# A helical minibinder against a bacterial PTS EIIA protein

The starting design was a 94-residue minibinder modelled against a bacterial PTS EIIA type-2 domain-containing protein.

Target sequence: MRLREFFSEEAINLDLHSSTKDDVLKELVGLLKLDDKAEQTLVKMLKRRETLGSTGIGQNIAIPHCRALAVNRLRVAFGRKPQGLDFNAIDGKPVHYFFLIVAPPLEVSNQYLPVLGKIAQFAKEADVPEKLAKLGSSQEFLKLLEDKNI

Starting design: MKEEIESLIKKAEEILELINNSPKSSKEIDKLYKQLQKEIKKLKKKYRKFLKEEEEEEEDEDEEYKKNLFVLTFIAFTLNAEVKELYQILKASQ

Here is the predicted structure of the unmutated complex.
């Protein structure tokens, strides 16, 4: 299954407005259009996951992720913060590109680690950071994913 | 560095399997966990150094190698976080 197929247009936000680590996690979860209870649960679990080691993996990229019973299938979102945000990344740099992934427990889906790997591979493609900075629309993000055919 | 990261991924997977198959804590699990945390700490230092050196190098370096290190390091950190979570639950049940 191609990485492009996991993303929907509504789960892409090119102008994140949050100023803190906790707020950006909430803003990203909001893109999934879940009910308030599921949203609150996911935000709580993502915040807990960050305490085990920041998902800001360096070079302006973060891949916040968790497993949660609040979802019944793998869900993804992309967010860009043009000004950057302190996310406690491993290299001490601000994060501009956020890839959210939320999966059900392992018993329900085995796609979690493969999709995490595909996202990391995409984010590290040599020309992708520059192209992500220049995106003007969600459709352009989806086309970029399609062109990389990961 | 790549072989070191792959070894850490394998160690994390072994600990997850041990915990899932034997819900009671053992001295073996404790030893492996502590060993993994020590090695992950070393990997974090090496990875930070790698990122600094990459900034100082020309961008036409071996991009496939850099991408592979990034992906493998991320997977290792992800699996380690899962190990930490399960281990915390195991110790809380004692």
């Amino acid at each position: 299954m191609r990485l492009r197929e996991f993303f929907s247009e509504e789960a892409i936000n090119l102008d994140l407005h949050s100023s803190t680590k906790d707020d950006v996690l909430k803003e990203l979860v909001g893109l999934l259009k879940l009910d308030d209870k599921a949203e609150q649960t996911l935000v709580k679990m993502l915040k807990r996951r960050e305490t085990l080691g920041s998902t800001g993996i360096g070079q302006n990229i973060a891949i916040p992720h968790c497993r949660a019973l609040a979802v019944n299938r793998l869900r993804v979102a992309f967010g860009r913060k043009p000004q950057g945000l302190d996310f406690n990344a491993i290299d001490g740099k601000p994060v501009h590109y956020f890839f959210l992934i939320v999966a059900p427990p392992l018993e329900v889906s085995n796609q979690y680690l493969p999709v995490l790997g595909k996202i990391a591979q995409f984010a590290k493609e040599a020309d992708v950071p520059e192209k992500l900075a220049k995106l003007g629309s969600s459709q352009e993000f989806l086309k970029l994913l399609e062109d990389k055919n990961i | 560095m790549k072989e070191e990261i792959e070894s850490l991924i394998k160690k994390a997977e072994e600990i997850l399997e041990l915990i899932n198959n034997s819900p009671k804590s053992s001295k073996e699990i404790d030893k492996l966990y502590k060993q993994l945390q020590k090695e992950i700490k070393k990997l974090k230092k090496k990875y930070r150094k790698f990122l600094k050196e990459e900034e100082e190098e020309e961008e036409d370096e071996d991009e496939e190698y850099k991408k592979n290190l990034f992906v493998l390091t991320f997977i290792a950190f992800t699996l380690n976080a899962e190990v930490k979570e399960l281990y915390q639950i195991l110790k809380a049940s004692q």

The binder's third helix laid Phe70, Val71 and Phe74 across a largely nonpolar target surface that included Ile57, Ile63, Leu116 and Ala120. Its second helix rested against the target around Ile90. All structures and binding changes described here were predicted by computation, not measured.

## The third helix and its flanks

The first candidate carried L32Q, K84F and E85L, and was predicted to bind far more weakly than the starting design. Phe84 still touched target Leu52 but lacked the lysine's hydrogen bond to that residue's backbone, which a phenyl ring cannot supply. Neither Gln32 nor Leu85 made steady contact, and the second helix lost hydrogen bonds to target Ile57 and Gln59.

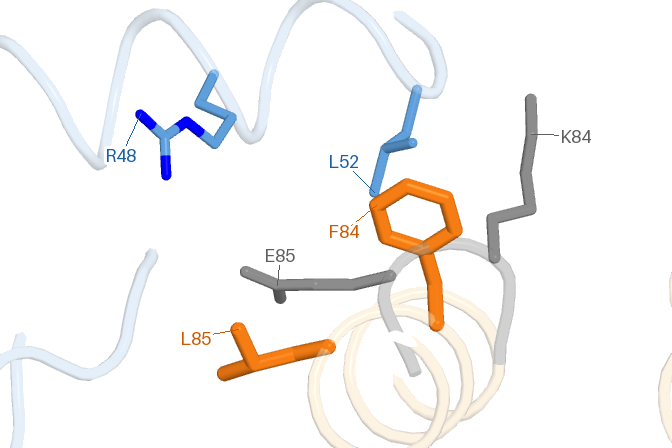
K84F and E85L beside target Arg48 and Leu52, with old side chains in gray, new ones in orange and target residues in blue. The close-ups each come from a single predicted structure, whose polar contacts are dashed; the discussion ignores those that don't recur across predictions.

Binding was evaluated for F70T, V71Y and T78Y, which severely hurt predicted affinity. The original residues had met target Ile57, His65 and the helix around Ala120. The candidate could not be placed reliably, so it is only an inference that removing one aromatic ring and adding others spoiled the fit.

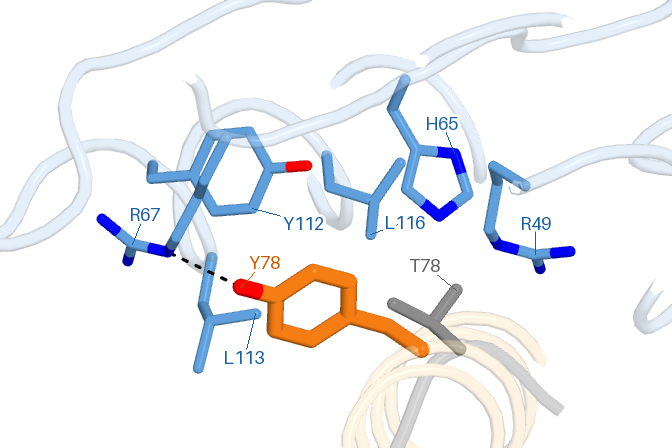
T78Y among target His65, Arg67, Leu113 and Leu116.

K44R, K67Y and V71F gave a large loss in predicted affinity. Binder Arg44 stayed against target Ile90, but the uncharged Tyr67 gave up the salt bridge to target Glu125. Phe71 met target Gly117 in place of Ala120 and Gln121, suggesting that the ring did not fit where valine had.

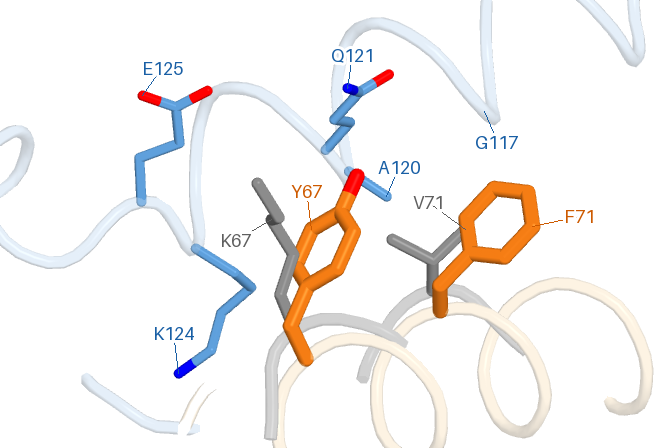
K67Y and V71F near target Gly117, Ala120, Gln121, Lys124 and Glu125.

With L32Q, T78V and I89D included, the binder was predicted to outbind the starting design. Val78, bearing a methyl in place of threonine's hydroxyl, kept contact with target His65 and added the nonpolar Leu116. Asp89 formed a salt bridge to target Arg48 where isoleucine had made no steady contact, and binder Glu85 paired with the same arginine. Gln32 remained outside the interface. Both packing and charge pairing may have contributed, and all three mutations were carried forward as the running best.

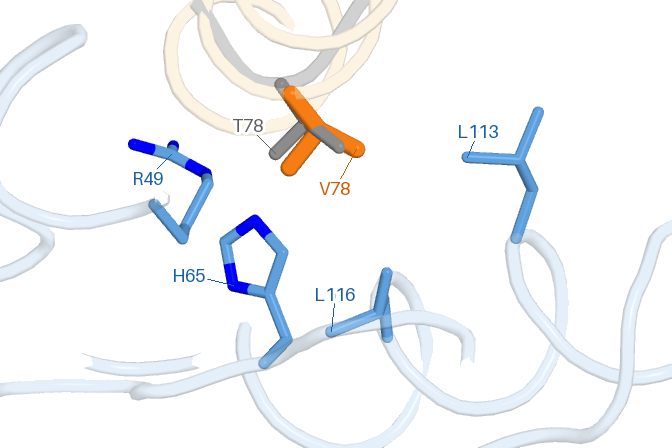
T78V beside target Arg49, His65, Leu113 and Leu116.

When L51Y, F70W and D89Q were evaluated on this background, they greatly weakened modelled binding. Trp70 reached the same target residues as phenylalanine, while Tyr51 kept target Gln59 but lost Asp91. The neutral Gln89 no longer engaged target Arg48, and binder Glu54 lost its links to target Gln59 and Lys124, so the cost may have been largely polar.

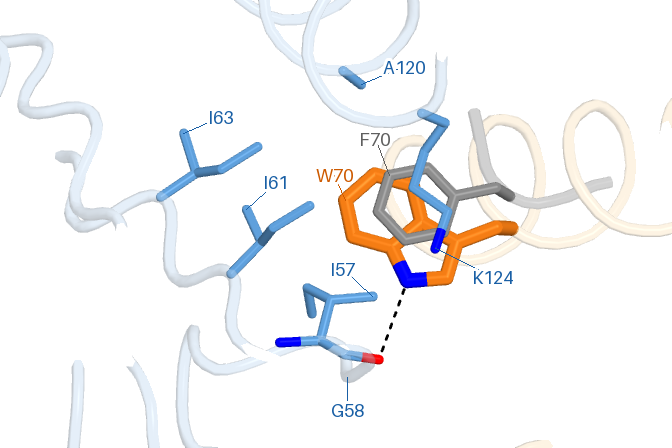
F70W among target Ile57, Ile63, Ala120 and Lys124.

The candidate with K67R, F74M, I75T and D89E showed a loss in predicted affinity. Binder Arg67 preserved the salt bridge to target Glu125, but Met74 lacked the ring's contact with target His65, and Thr75 lost isoleucine's light touch on the target helix. Glu89 only grazed target Arg48 despite its unchanged charge, and binder Glu85 also let go of that arginine, hinting that side-chain length mattered there.

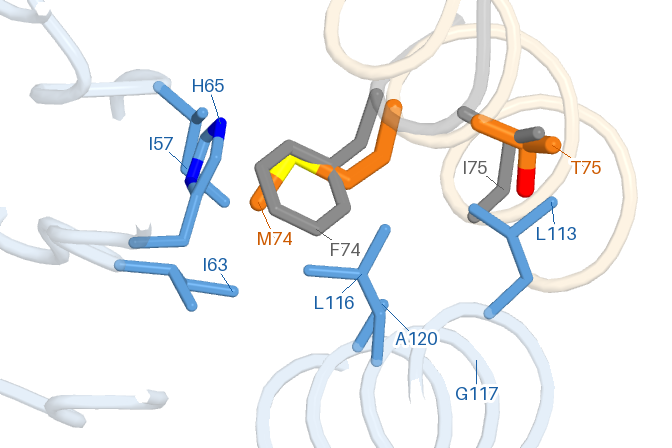
F74M and I75T near target Ile57, Ile63, His65, Leu113 and Leu116.

## Around target Arg48, Arg67 and Leu106

Carrying E54A, N80A, E82D and E85L, the binder was expected to underperform the running best. Ala54 could not keep glutamate's bonds to target Gln59 and Lys124, and the shorter Asp82 lost a salt bridge to target Arg67. Leu85 lay against target Arg48 and Leu52 but offered no charge, while position 80 stayed out of contact. Several polar links thus went at once, and none could be singled out.

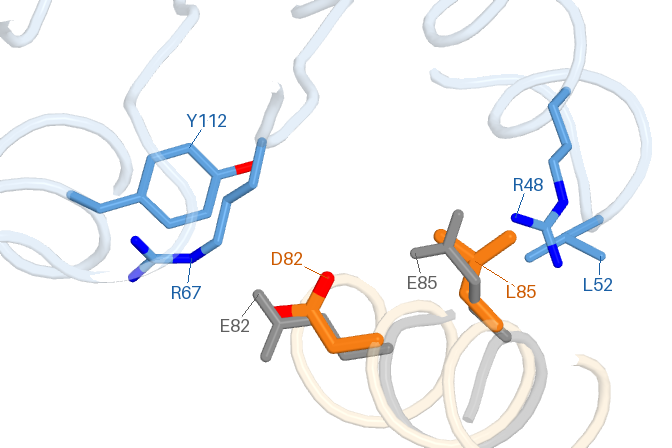
E85L and E82D beside target Arg48, Leu52, Arg67 and Tyr112.

Evaluation of S25I, Q35K, E59A and E85L showed improved predicted binding. Leu85 rested on target Arg48 and Leu52, with a hydrogen bond from its backbone to the arginine. Lys35, at a previously unengaged position, reached target Leu106 and hydrogen-bonded to Asn110, despite lying near the like charge of target Arg67. Binder Lys31 and Gln32 also met the Leu106 loop, while contacts with target Ile90 were lost. Ile25 and Ala59 made no steady contact. Since E85L had also appeared in weaker candidates, the second helix's new footing was a plausible source of the gain. This candidate became the running best, with all four mutations retained.

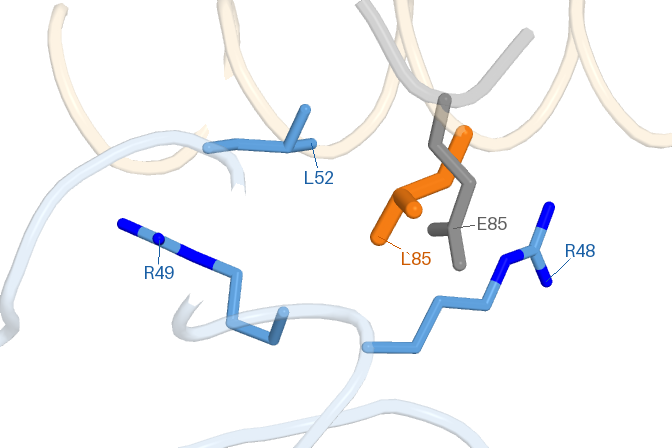
E85L beside target Arg48, Arg49 and Leu52.

I75A, F77L, A81D and E82L produced a steep fall in predicted affinity. The smaller Ala75 lost target Leu116, and Leu77 lost target Arg49 and Gly53. Asp81 gained a salt bridge to target Arg49, whereas Leu82 traded its charge pairing with target Arg67 for contact with Tyr112 and Leu113. The binder also shifted and lost contacts on the target's Leu106 loop, which may have outweighed the local gains.

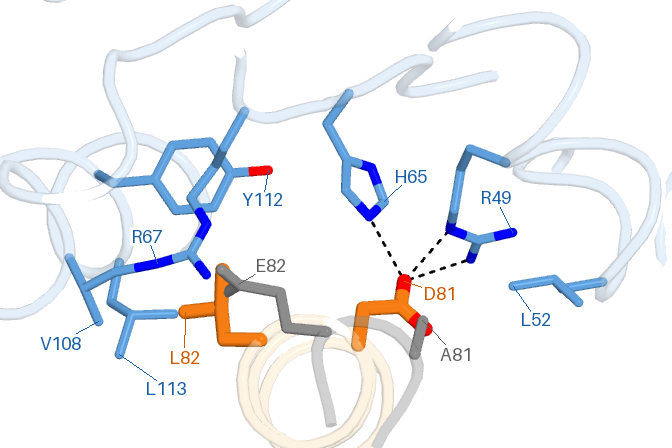
E82L and A81D among target Arg49, Arg67, Tyr112 and Leu113.

With K35Q, F77N and E82D, the binder was predicted to track the running best closely, and the mutations were not kept. Gln35 retained target Leu106 but shed both the Asn110 hydrogen bond and the positive charge near target Arg67. Asn77 only brushed target Arg49. Here Asp82 did pair with target Arg67, as did binder Glu39, so more favorable charges may have offset the lost contacts.

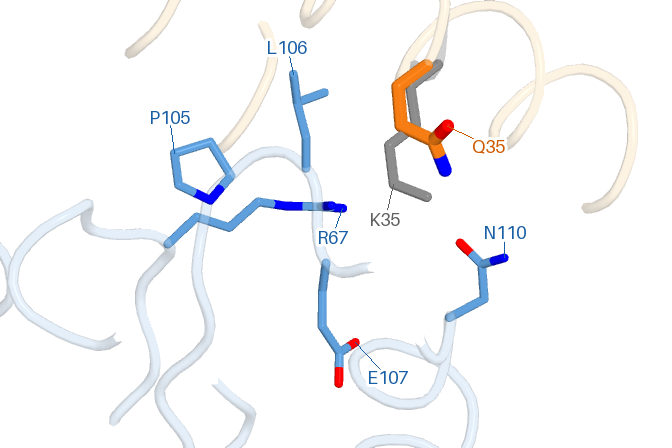
K35Q near target Arg67, Pro105, Leu106 and Asn110.

Binding was next computed for K31I, E39Y and E82Y, which hurt it badly. Ile31 kept target Leu106, and Tyr39 and Tyr82 made new hydrogen bonds to target Asn110 and Tyr112, respectively. However, the salt bridge to target Arg67 vanished, and binder Gln32 and Lys35 lost their packing against the Leu106 loop. Bulky neutral rings appeared to be poor substitutes for acids beside this arginine.

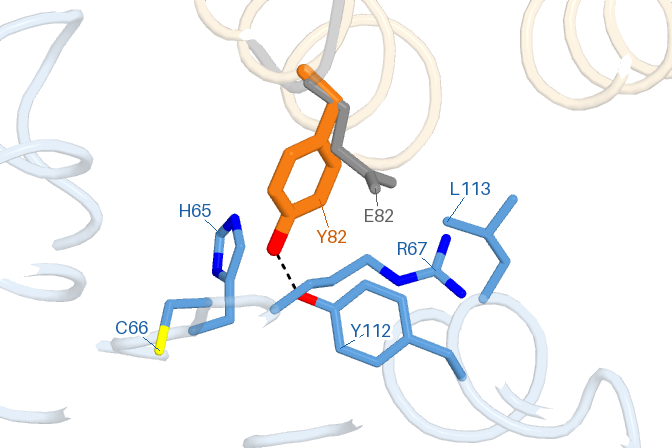
E82Y among target His65, Arg67, Tyr112 and Leu113.

V71I, E82G and L85Y brought a large predicted loss of affinity. No dependable bound arrangement emerged, so contacts could not explain the result. Glycine removed an acidic partner of target Arg67 and tends to destabilize helices, while the larger residues may have crowded the sites at target Ala120 and Leu52.

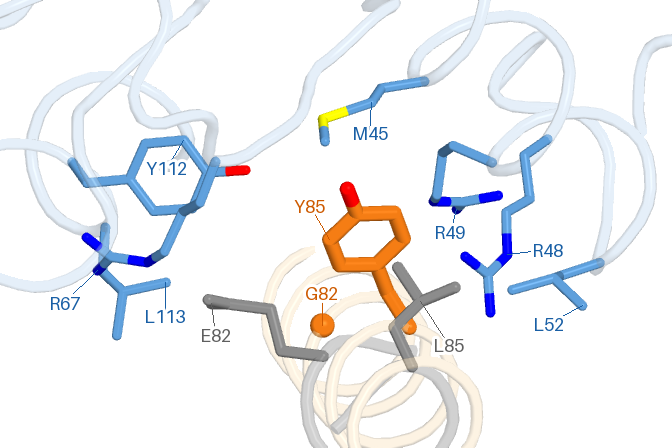
L85Y and E82G near target Arg48, Leu52, Arg67 and Tyr112.

## The rim and the central nonpolar patch

A binder bearing K31R, L79I and Q88D was expected to roughly match the running best, which stayed in place. Arg31 and Ile79, both conservative changes, preserved contact with target Leu106 and Leu113, respectively. Asp88 lost glutamine's hydrogen bond to target Arg48, suggesting that this bond was dispensable.

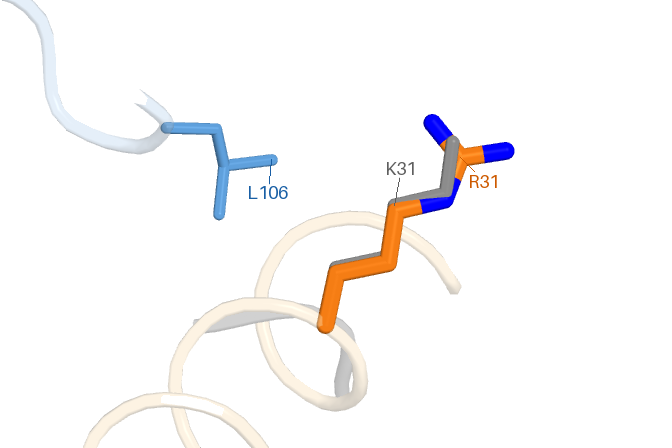
K31R beside target Leu106.

On evaluation, K35Q, E82D and L85E neither helped nor hurt modelled binding appreciably, and were not carried forward. Gln35 only skimmed target Leu106 and Asn110, and Asp82 maintained the salt bridge to target Arg67. Glu85 covered target Arg48 and Leu52 as leucine had, with a salt bridge replacing the backbone hydrogen bond. Either residue seemed acceptable at position 85 in this setting.

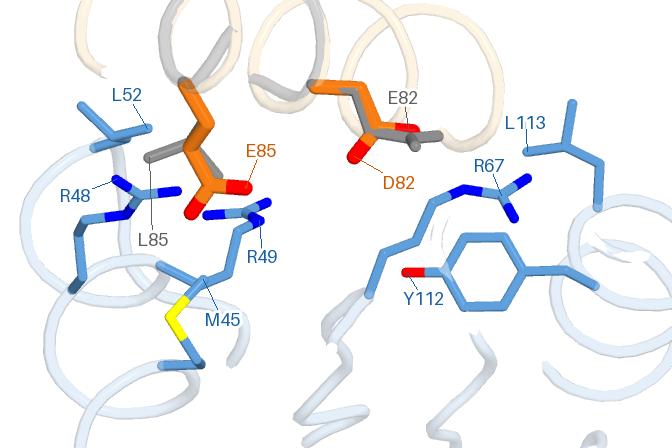
L85E and E82D near target Arg48, Leu52, Arg67 and Tyr112.

E28K, F74L, L85M and D89G led to a large drop in predicted affinity. Phe74 had spanned target Ile57, Ile63, His65, Leu116 and Ala120, whereas Leu74 reached only Ala120. Gly89 forfeited the salt bridge to target Arg48. Met85 remained against target Arg48 and Leu52, and Lys28 scarcely met the target, leaving the underfilled patch and missing charge as the likelier causes.

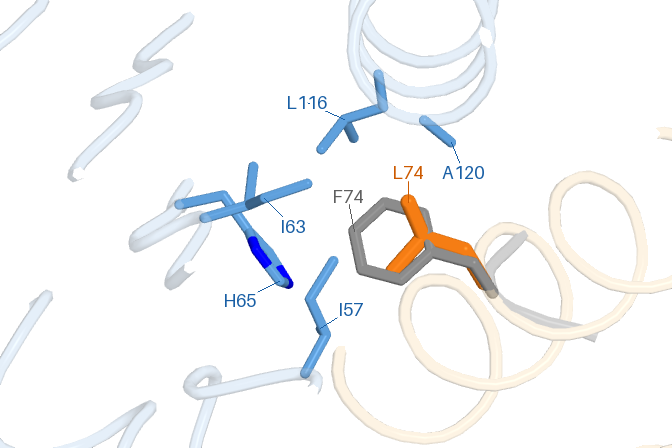
F74L among target Ile57, Ile63, His65, Leu116 and Ala120.

## What the target wants from a binder

The best design overall came from the eighth candidate. It differed from the start by S25I, L32Q, Q35K, E59A, T78V, E85L and I89D, and was predicted to bind better, with a confidently modelled interface.

Final design: MKEEIESLIKKAEEILELINNSPKISKEIDKQYKKLQKEIKKLKKKYRKFLKEEEEEEADEDEEYKKNLFVLTFIAFVLNAEVKLLYQDLKASQ

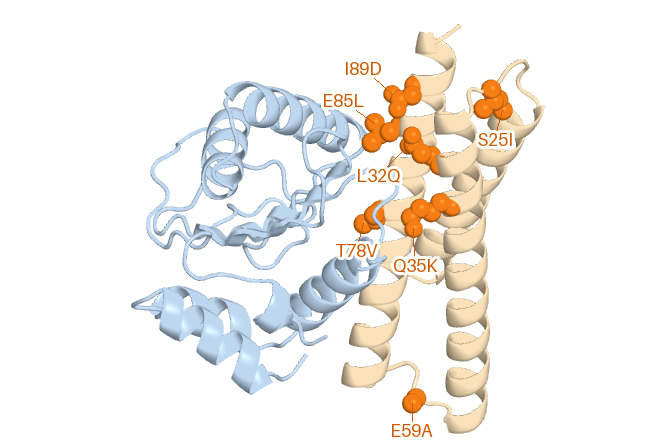
The final complex, with the target in pale blue, the binder in pale orange and side chains that differ from the start as orange spheres.

The predictions favored a nonpolar face on the binder's third helix: phenylalanines at 70 and 74 over target Ile57 and Ala120, compact valines at 71 and 78, and aliphatic residues at 75 and 79 against target Leu116 and Leu113. Around that face they favored complementary charges, with a base at binder position 67 for target Glu125, an acid at 82 for target Arg67 and aspartate at 89 for target Arg48. Position 85 accepted leucine or glutamate. Binder positions 31, 32 and 35 added support by laying long polar side chains against the target's Leu106 loop.

Because mutations were always combined, these preferences remain inferences. The predictions disfavored candidates that enlarged Val71, put a ring at 78, replaced Phe70 or Phe74, or removed the charge at 82 or 89, even when new contacts formed elsewhere.